Side-chain changes at the interface of an antibody and an archaeal pilin

The target was a type IV pilin from Halorubrum sp. Atlit-26R. Its site consisted of short strands and neighbouring loops rich in acidic residues, and the binder was an antibody Fv. Nothing was measured: all structures and effects on binding were predictions of a model.

Target sequence: MDTLKSSASSSNLTRRLGLGDQLGDTAPQATFTIDDNSTDTINITKTGGQSIDGDDLALSVDGERVNESIGGGPWQTGERRQISSDSEFAGGEAVVRIIHDPSGNAIFERTWDFS

Starting Fv sequence: VH: EVKLVESGGGLVKPGGSLKLSCAASGFTLSDYLMSWIRQTPEKRLEWVATITIGRGITYYPDSVKGRFTISKDNARNTLYLQMSSLRSGDTALYYCTRTNGDLGYVDVWGQGTTVTVSS VL: DVLMTQTPLSLPVSLGDQASISCRSSQSLVDKNGNNFLEWYLQKPGQSPKLLIYKASKRASGVPDRFSGSGSGTDFTLKISRVEAEDLGVYYCFQNLKRPGTFGSGTKLEIK

The predicted pose of the binder on its target:
Amino acid sequence: MDTLKSSASSSNLTRRLGLGDQLGDTAPQATFTIDDNSTDTINITKTGGQSIDGDDLALSVDGERVNESIGGGPWQTGERRQISSDSEFAGGEAVVRIIHDPSGNAIFERTWDFS
Amino acid sequence: EVKLVESGGGLVKPGGSLKLSCAASGFTLSDYLMSWIRQTPEKRLEWVATITIGRGITYYPDSVKGRFTISKDNARNTLYLQMSSLRSGDTALYYCTRTNGDLGYVDVWGQGTTVTVSS
Amino acid sequence: DVLMTQTPLSLPVSLGDQASISCRSSQSLVDKNGNNFLEWYLQKPGQSPKLLIYKASKRASGVPDRFSGSGSGTDFTLKISRVEAEDLGVYYCFQNLKRPGTFGSGTKLEIK
């Protein structure tokens, strides 16, 4: 069981930050883990929850969208996706989000230290 | 409840400097992407600065890059715009804004503070 | 930069009329999933701009249903089915899909 600061679930983060007025009513529920990154890619594994169409998802870093979509069609539990940014990641600790465009909600947020 | 209030505008000569402030209330400034948008006397709206959450990465259009600096003070919940080497083309009403940078729209605007650059 | 062209620049109307405002972008604002990243803002006299429409067609909270947005790609339209006095002001389209975000030149909706 993770503490609130060490690994926040999408539902906890949405509630704590006040994102989305629907609080997951129209957003799918899913869990993810960040595996590693390169200068302009990040690898993320979906670890649980509903299948989500990757074409409905976007990556956000430090509150700024960094791609048009994650892509790849339906994202199943256990699948790892390499997600590209339109620009290089700056080094250091950043806030990484997965945005579900149809609902307008962040469904995942985690601090990640880019190398 | 959510509110942005700009201050620090005024009359300044070309080549001069001015620092604008924006007090945020009803939300934590460090949780949001913040921007400055200006409205010229011709009523054109122009984006002039953005600062991200977390690392505080800053962005500027070429028209102000090197002359304007956006910054924030999280303890005071306040956003700033330091302007230098001001030109007559910088005359505008300057808005502090909160942007949903994930979806690309501006959801909160202040009332603005006027900067006039005139000899 | 993405150039946003609005027409007309001035739109005189009588109260109760239908109004139609056009916005054209120099680059496509649709992503590969069909989402159009185009907003409409209204600036009433003496006020700051406020969001009316996002994603080309979705009304922001509290916006009356007489406002509707349509279009895709590079051509977008805002329609007001029955103009009320509260609708007068300057309308701006805006894109922030391509950095930097850019506004249209504005359309002033005013009484004939």
């Amino acid at each position: 069981m993770d503490t609130l600061k060490s690994s926040a679930s999408s539902s906890n983060l949405t509630r704590r930050l006040g994102l989305g007025d629907q609080l997951g009513d129209t957003a799918p529920q899913a869990t993810f883990t960040i595996d590693d990154n390169s200068t302009d890619t990040i690898n993320i594994t979906k670890t649980g929850g509903q299948s989500i169409d990757g074409d409905d998802l976007a990556l956000s870093v430090d509150g700024e969208r960094v791609n048009e979509s994650i892509g790849g069609g339906p994202w199943q539990t256990g699948e790892r996706r390499q997600i590209s940014s339109d620009s290089e990641f700056a080094g250091g600790e950043a806030v990484v989000r997965i945005i579900h465009d149809p609902s307008g909600n962040a469904i995942f947020e985690r601090t990640w230290d880019f190398s | 409840e959510v509110k942005l209030v700009e201050s620090g505008g005024g009359l300044v000569k070309p080549g001069g400097s001015l620092k604008l402030s924006c007090a945020a209330s009803g939300f934590t400034l460090s949780d949001y992407l913040m921007s400055w948008i200006r409205q010229t006397p011709e009523k054109r709206l122009e984006w002039v600065a953005t600062i991200t959450i977390g690392r505080g990465i800053t962005y500027y259009p070429d028209s102000v890059k090197g002359r304007f600096t956006i910054s924030k003070d999280n303890a005071r919940n306040t956003l700033y715009l330091q302007m230098s080497s001001l030109r007559s083309g910088d005359t505008a009403l300057y808005y502090c804004t909160r942007t949903n940078g994930d979806l690309g729209y501006v959801d909160v605007w202040g009332q603005g503070t006027t900067v006039t650059v005139s000899s | 930069d993405v150039l946003m062209t609005q027409t007309p620049l001035s739109l005189p109307v009588s109260l109760g009329d239908q109004a139609s405002i056009s916005c054209r972008s120099s680059q496509s604002l649709v992503d590969k999933n069909g989402n159009n990243f185009l907003e409409w803002y209204l600036q009433k006299p003496g006020q700051s701009p406020k969001l009316l429409i996002y994603k080309a067609s979705k009304r922001a909270s509290g916006v009356p249903d007489r406002f509707s947005g349509s279009g895709s790609g590079t051509d977008f339209t805002l329609k007001i089915s029955r103009v009320e006095a509260e609708d007068l002001g300057v309308y701006y389209c805006f894109q922030n899909l391509k950095r930097p975000g850019t506004f249209g030149s504005g359309t002033k909706l005013e009484i004939k």

Residues were numbered sequentially along each chain, not by an antibody scheme, with binder residues labelled heavy or light. In the starting complex, heavy CDR2 lay against target D62, heavy CDR3 met target S60, R65 and R97, and the light chain reached target D55, E64, R65 and E68. Each mutant was compared with its parent sequence, the best design up to that point.

The first mutant combined heavy T52H, I57Y and D102Y and was predicted to impair binding. Heavy T52 and, faintly, I57 had touched target D62, while heavy D102 had formed a hydrogen bond with target S60 and a salt bridge with R97. Tyrosine could not supply that charge, but the mutant had no reliable pose, and the three changes could not be separated.

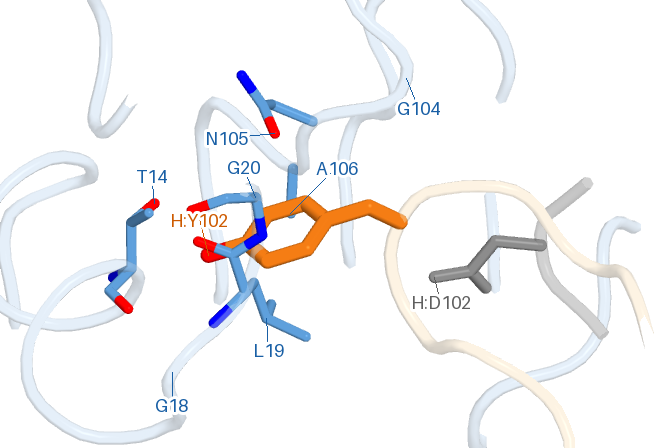
Heavy D102Y is overlaid on the parent pose near target L19, G104, N105 and A106, with the old side chain gray, the new one orange and target residues blue. Each close-up shows one of several predicted models, with close polar atoms joined by dashes; the text follows the consensus of the predictions, so the two can differ.

Heavy R55L alone was computed to be unfavorable. The arginine had made a salt bridge with target D62 and a hydrogen bond to the backbone of target A90. Leucine could offer neither, which may explain why the mutant could not be placed with confidence.

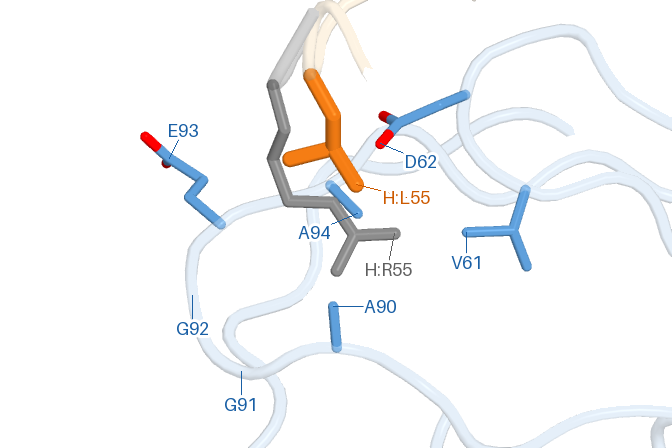
Heavy R55L is overlaid on the parent pose beside target D62, A90 and E93.

Heavy D31G and L103N with light K32R were predicted to diminish binding. Heavy L103 had rested on target G104, whereas the other two residues had only grazed the pilin. No dependable pose emerged, and these modest contacts did not clearly explain the result.

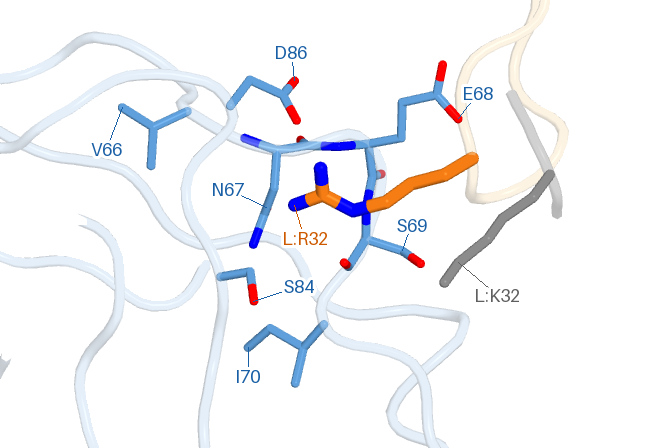
Light K32R is shown on the parent pose near target N67, E68 and S69.

A mutant carrying heavy L33Y, I53G and I57K was predicted to be damaging. Heavy L33 had lain against target E64, and heavy I53 against target D62, G63 and V95, with a backbone hydrogen bond to D62. Glycine may have loosened this loop, or tyrosine crowded E64, but the new arrangement was too uncertain to tell.

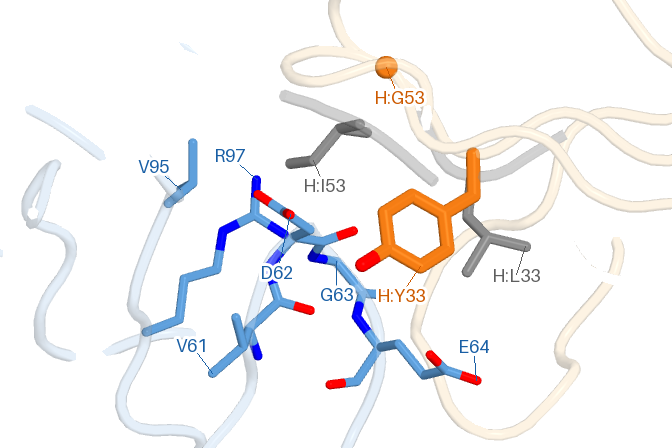
Heavy L33Y and I53G are superimposed on the parent pose with target D62, G63, E64 and V95.

Combining heavy L33R, T52D and I53G was likewise predicted to impair binding. Arginine might have complemented target E64, but the aspartate put a negative charge where threonine had touched the acidic target D62. Repulsion there and added flexibility from glycine were both plausible, with no trustworthy pose to distinguish them.

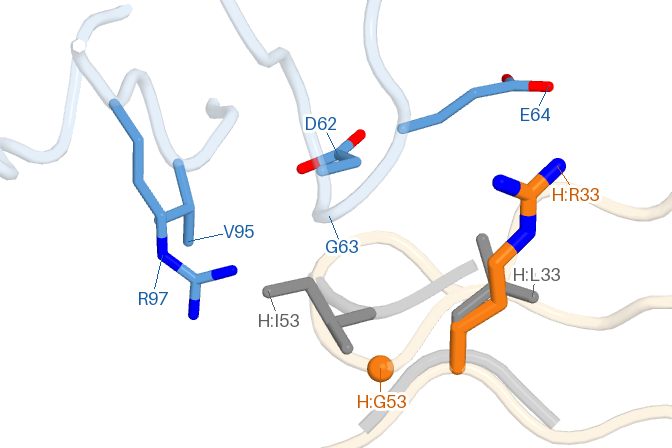
Heavy I53G and L33R appear on the parent pose beside target D62, E64 and R97.

The single change heavy L103Y was computed to be unfavorable. Leucine had contacted target G104, and the tyrosine mutant had no well-defined binding mode. A larger, more rigid side chain perhaps fitted poorly against that strand.

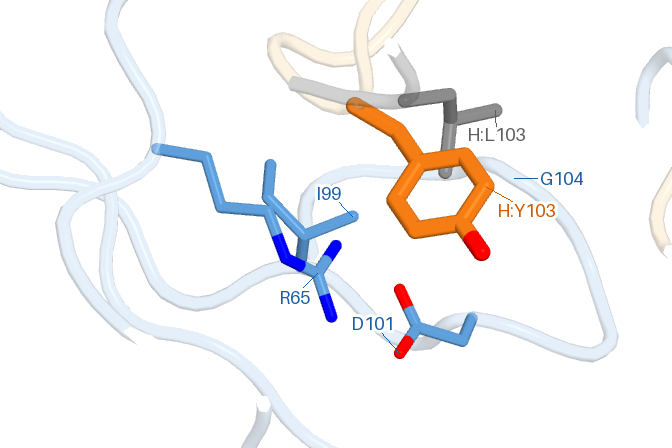
Heavy L103Y is shown with target R65, I99, D101 and G104.

Binding was predicted to diminish with heavy I53G, G54R and T99E. Heavy G54 had only brushed target D62, and heavy T99 had made no steady contact. Removing the isoleucine side chain while replacing the adjacent glycine may have reshaped CDR2, although no pose was reliable enough to show this.

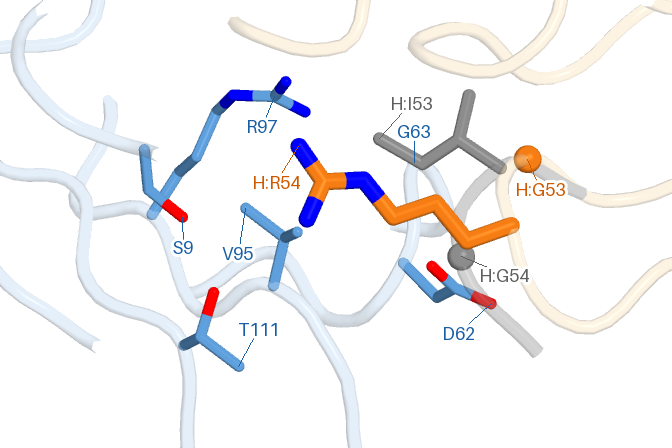
Heavy I53G and G54R are drawn near target D62, G63, V95 and R97.

Heavy I53L, G101E and Y105A together were predicted to be damaging. Heavy I53 and G101 had formed backbone hydrogen bonds with target D62 and R65, respectively, while heavy Y105 had no lasting contact. The new side chains may have disturbed these backbone pairings, but their placement remained unresolved.

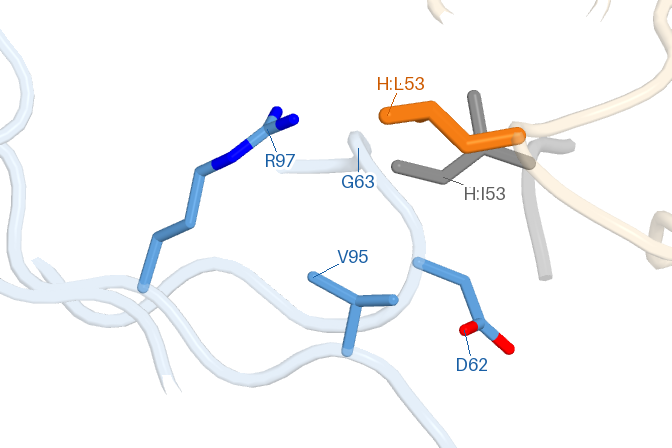
Heavy I53L is overlaid on the parent pose next to target D62, G63 and V95.

Heavy I53G with light D31G and F37R was computed to be unfavorable. Light D31 had touched target E68, and light F37 had lain against target R65, where a second arginine might have been repelled. The pose was again uncertain, and because heavy I53G always came with other changes, its own effect was unknown.

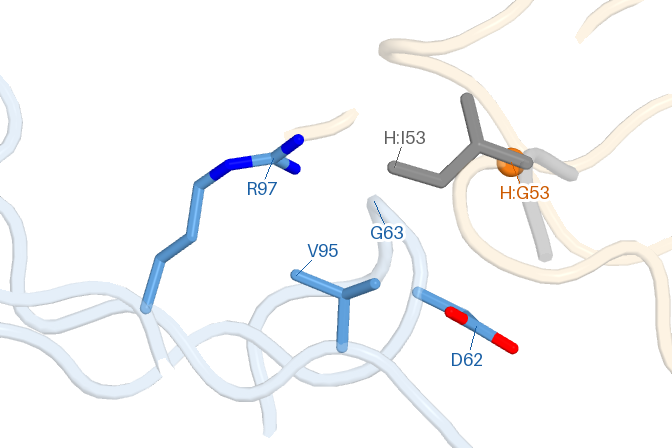
Heavy I53G is shown among target D62, G63, V95 and R97.

On its own, light R99S was predicted to impair binding. The arginine in light CDR3 had formed a salt bridge with target E64, which a short, neutral serine could not replace. The absence of a convincing pose suggested that this charge pair helped to position the Fv.

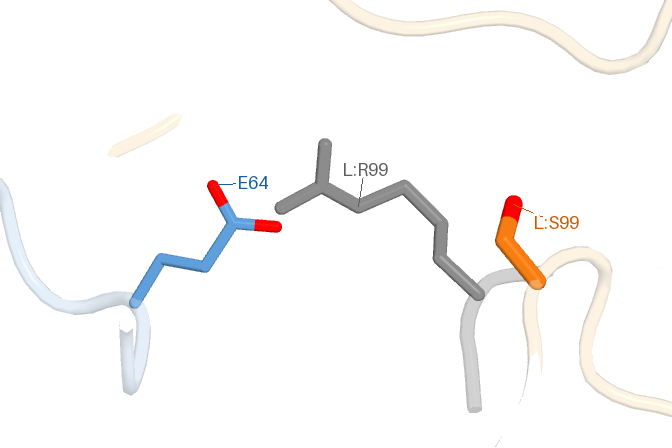
Light R99S is superimposed on the parent pose opposite target E64.

Light N33H was predicted to be tolerated, leaving binding about the same. Asparagine had touched target D55; in a shifted pose, histidine hydrogen-bonded to the backbone of target I70 and rested on G71. Light N35 and L97 gained hydrogen bonds to target S69 and N67, respectively, and light F37 moved from target R65 to N67. This exchange brought no clear computed gain, so the starting design remained the parent sequence.

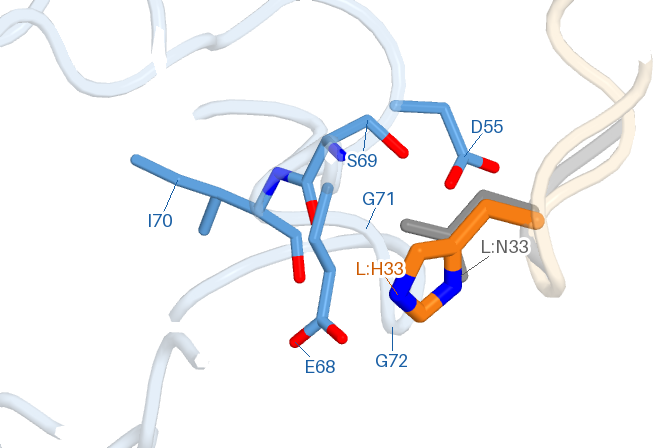
Light N33H is shown near target D55, S69, I70 and G71, with the parent laid onto the mutant's pose.

Heavy Y32D, G101D and D102F were predicted to boost binding greatly. Heavy Y32 had only skimmed target L17, whereas the aspartate formed a salt bridge with target R15. Heavy D101 took over the hydrogen bond to target S60 and the salt bridge to R97 previously made by heavy D102. The new phenylalanine lay against target R16, R97, I99, N105 and A106, and both CDR3 positions kept their backbone hydrogen bonds to target R65.

In effect, the acid had moved by one residue, which probably preserved the polar anchor while freeing the next position to cover more surface. The pose also shifted: heavy I57 met target A90, light F37 and L97 engaged target N67, and light D31 and F37 left target E68 and R65. No single change could be credited, and all three entered the parent sequence.

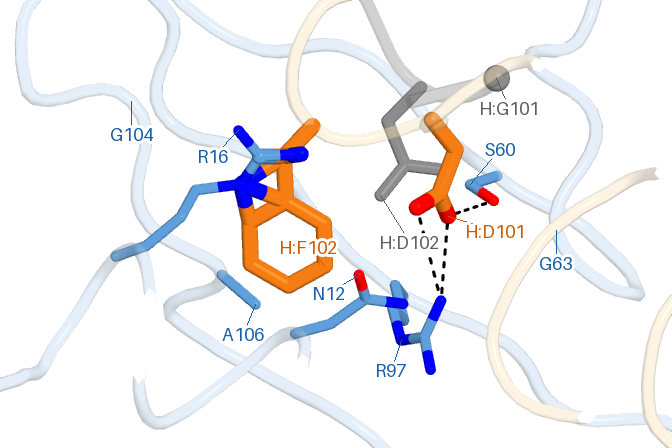
Heavy D102F and G101D are drawn with target R16, S60, G63, R97 and A106.

In that background, heavy I53A was predicted to improve binding. Alanine kept the backbone hydrogen bond and packing with target D62 but gave up contact with G63 as the pose shifted. No new contact explained the gain; possibly a small side chain let the loop settle without the flexibility of glycine. The change was carried forward.

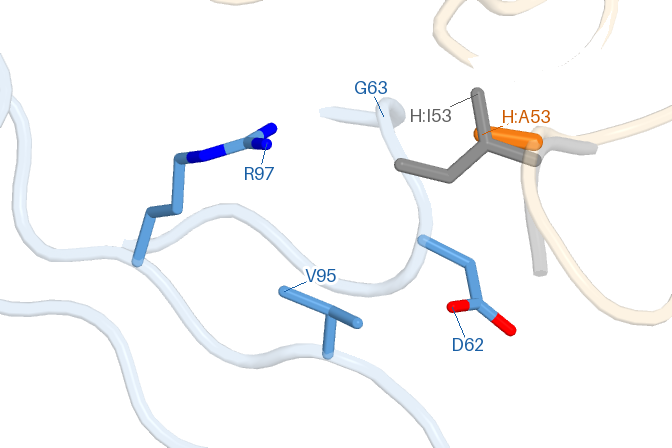
Heavy I53A is shown beside target D62, G63, V95 and R97.

The set of heavy D32Y, I57K and L103I was predicted to be advantageous. Lysine exchanged the isoleucine's contact with target A90 for a hydrogen bond to the backbone of target E88, and its charge plausibly suited that acidic loop. The restored tyrosine made no steady contact, giving up a salt bridge that in this parent involved target R16. Heavy L103 had by then lain on target G18 and L19, whereas isoleucine only grazed target R65.

As the pose moved, heavy T52 and Y59 came against target E64, and heavy R55 lost its bonds to target D62 and A90. The salt bridges from heavy positions 32 and 55 thus seemed dispensable here, although the source of the gain was not isolated. This mutant became the parent sequence.

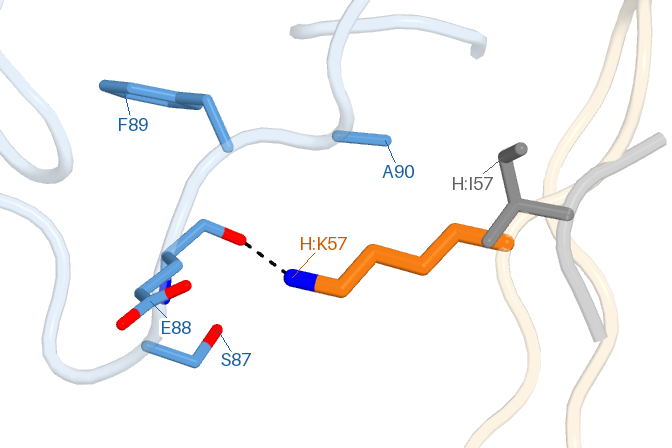
Heavy I57K is drawn alongside target S87, E88, F89 and A90.

Heavy Y59W and G104R with light R99N were computed to be strongly unfavorable. Heavy Y59 had hydrogen-bonded to target E64, and light R99 had formed a salt bridge with E64 and a hydrogen bond with target S87. The mutant removed both the hydroxyl and the charge serving that glutamate, and put arginine where heavy G104 had brushed target R65. Any of these could have accounted for the lack of a reliable pose, and the parent sequence was retained.

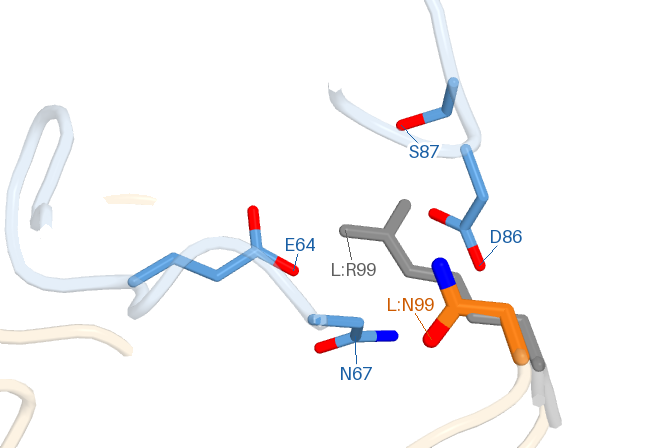
Light R99N is overlaid on the parent pose near target E64, N67, D86 and S87.

With heavy A53L, F102D and I103L, binding was predicted to diminish sharply. Leucine added bulk where heavy A53 had met target D62, while heavy I103 had contributed little contact. Aspartate removed the ring lying against target R16, L17, R97, N105 and A106 and placed a second acid beside heavy D101. Lost packing and repulsion were reasonable inferences, but no firm pose supported them, and the changes were not kept.

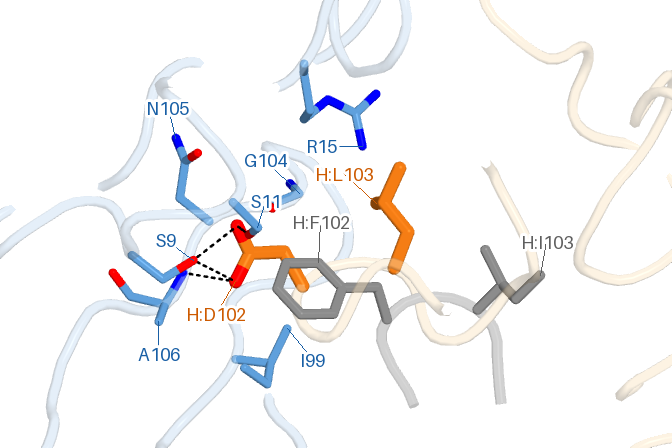
Heavy F102D and I103L are shown with target R15, I99, G104, N105 and A106.

The best design overall differed from the start by heavy I53A, I57K, G101D, D102F and L103I, with the light chain unchanged. It was predicted to bind far better than the starting Fv, and its interface was modelled with confidence.

Final Fv sequence: VH: EVKLVESGGGLVKPGGSLKLSCAASGFTLSDYLMSWIRQTPEKRLEWVATITAGRGKTYYPDSVKGRFTISKDNARNTLYLQMSSLRSGDTALYYCTRTNDFIGYVDVWGQGTTVTVSS VL: DVLMTQTPLSLPVSLGDQASISCRSSQSLVDKNGNNFLEWYLQKPGQSPKLLIYKASKRASGVPDRFSGSGSGTDFTLKISRVEAEDLGVYYCFQNLKRPGTFGSGTKLEIK

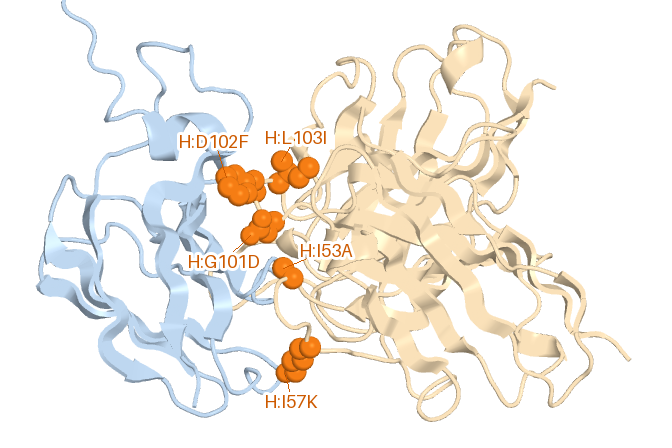
The whole final complex is shown with the target pale blue, the binder pale orange and the side chains that differ from the start as orange spheres.

Taken together, the predictions favored an aspartate at heavy 101 facing target S60 and R97, followed by a phenylalanine at heavy 102 against the surface around target R16, N105 and A106. They favored alanine at heavy 53, with its backbone bonded to target D62, and accommodated lysine at heavy 57 near target E88. Target E64 appeared best served by arginine at light 99 and tyrosine at heavy 59, while polar residues of light CDR1 met target E68 and S69.

In the starting background, the predictions argued directly against serine at light 99, tyrosine at heavy 103 and leucine at heavy 55. Less directly, because other changes accompanied them, they argued against glycine or leucine at heavy 53, against removing both polar partners of target E64, and against replacing the phenylalanine at heavy 102 with a second acid.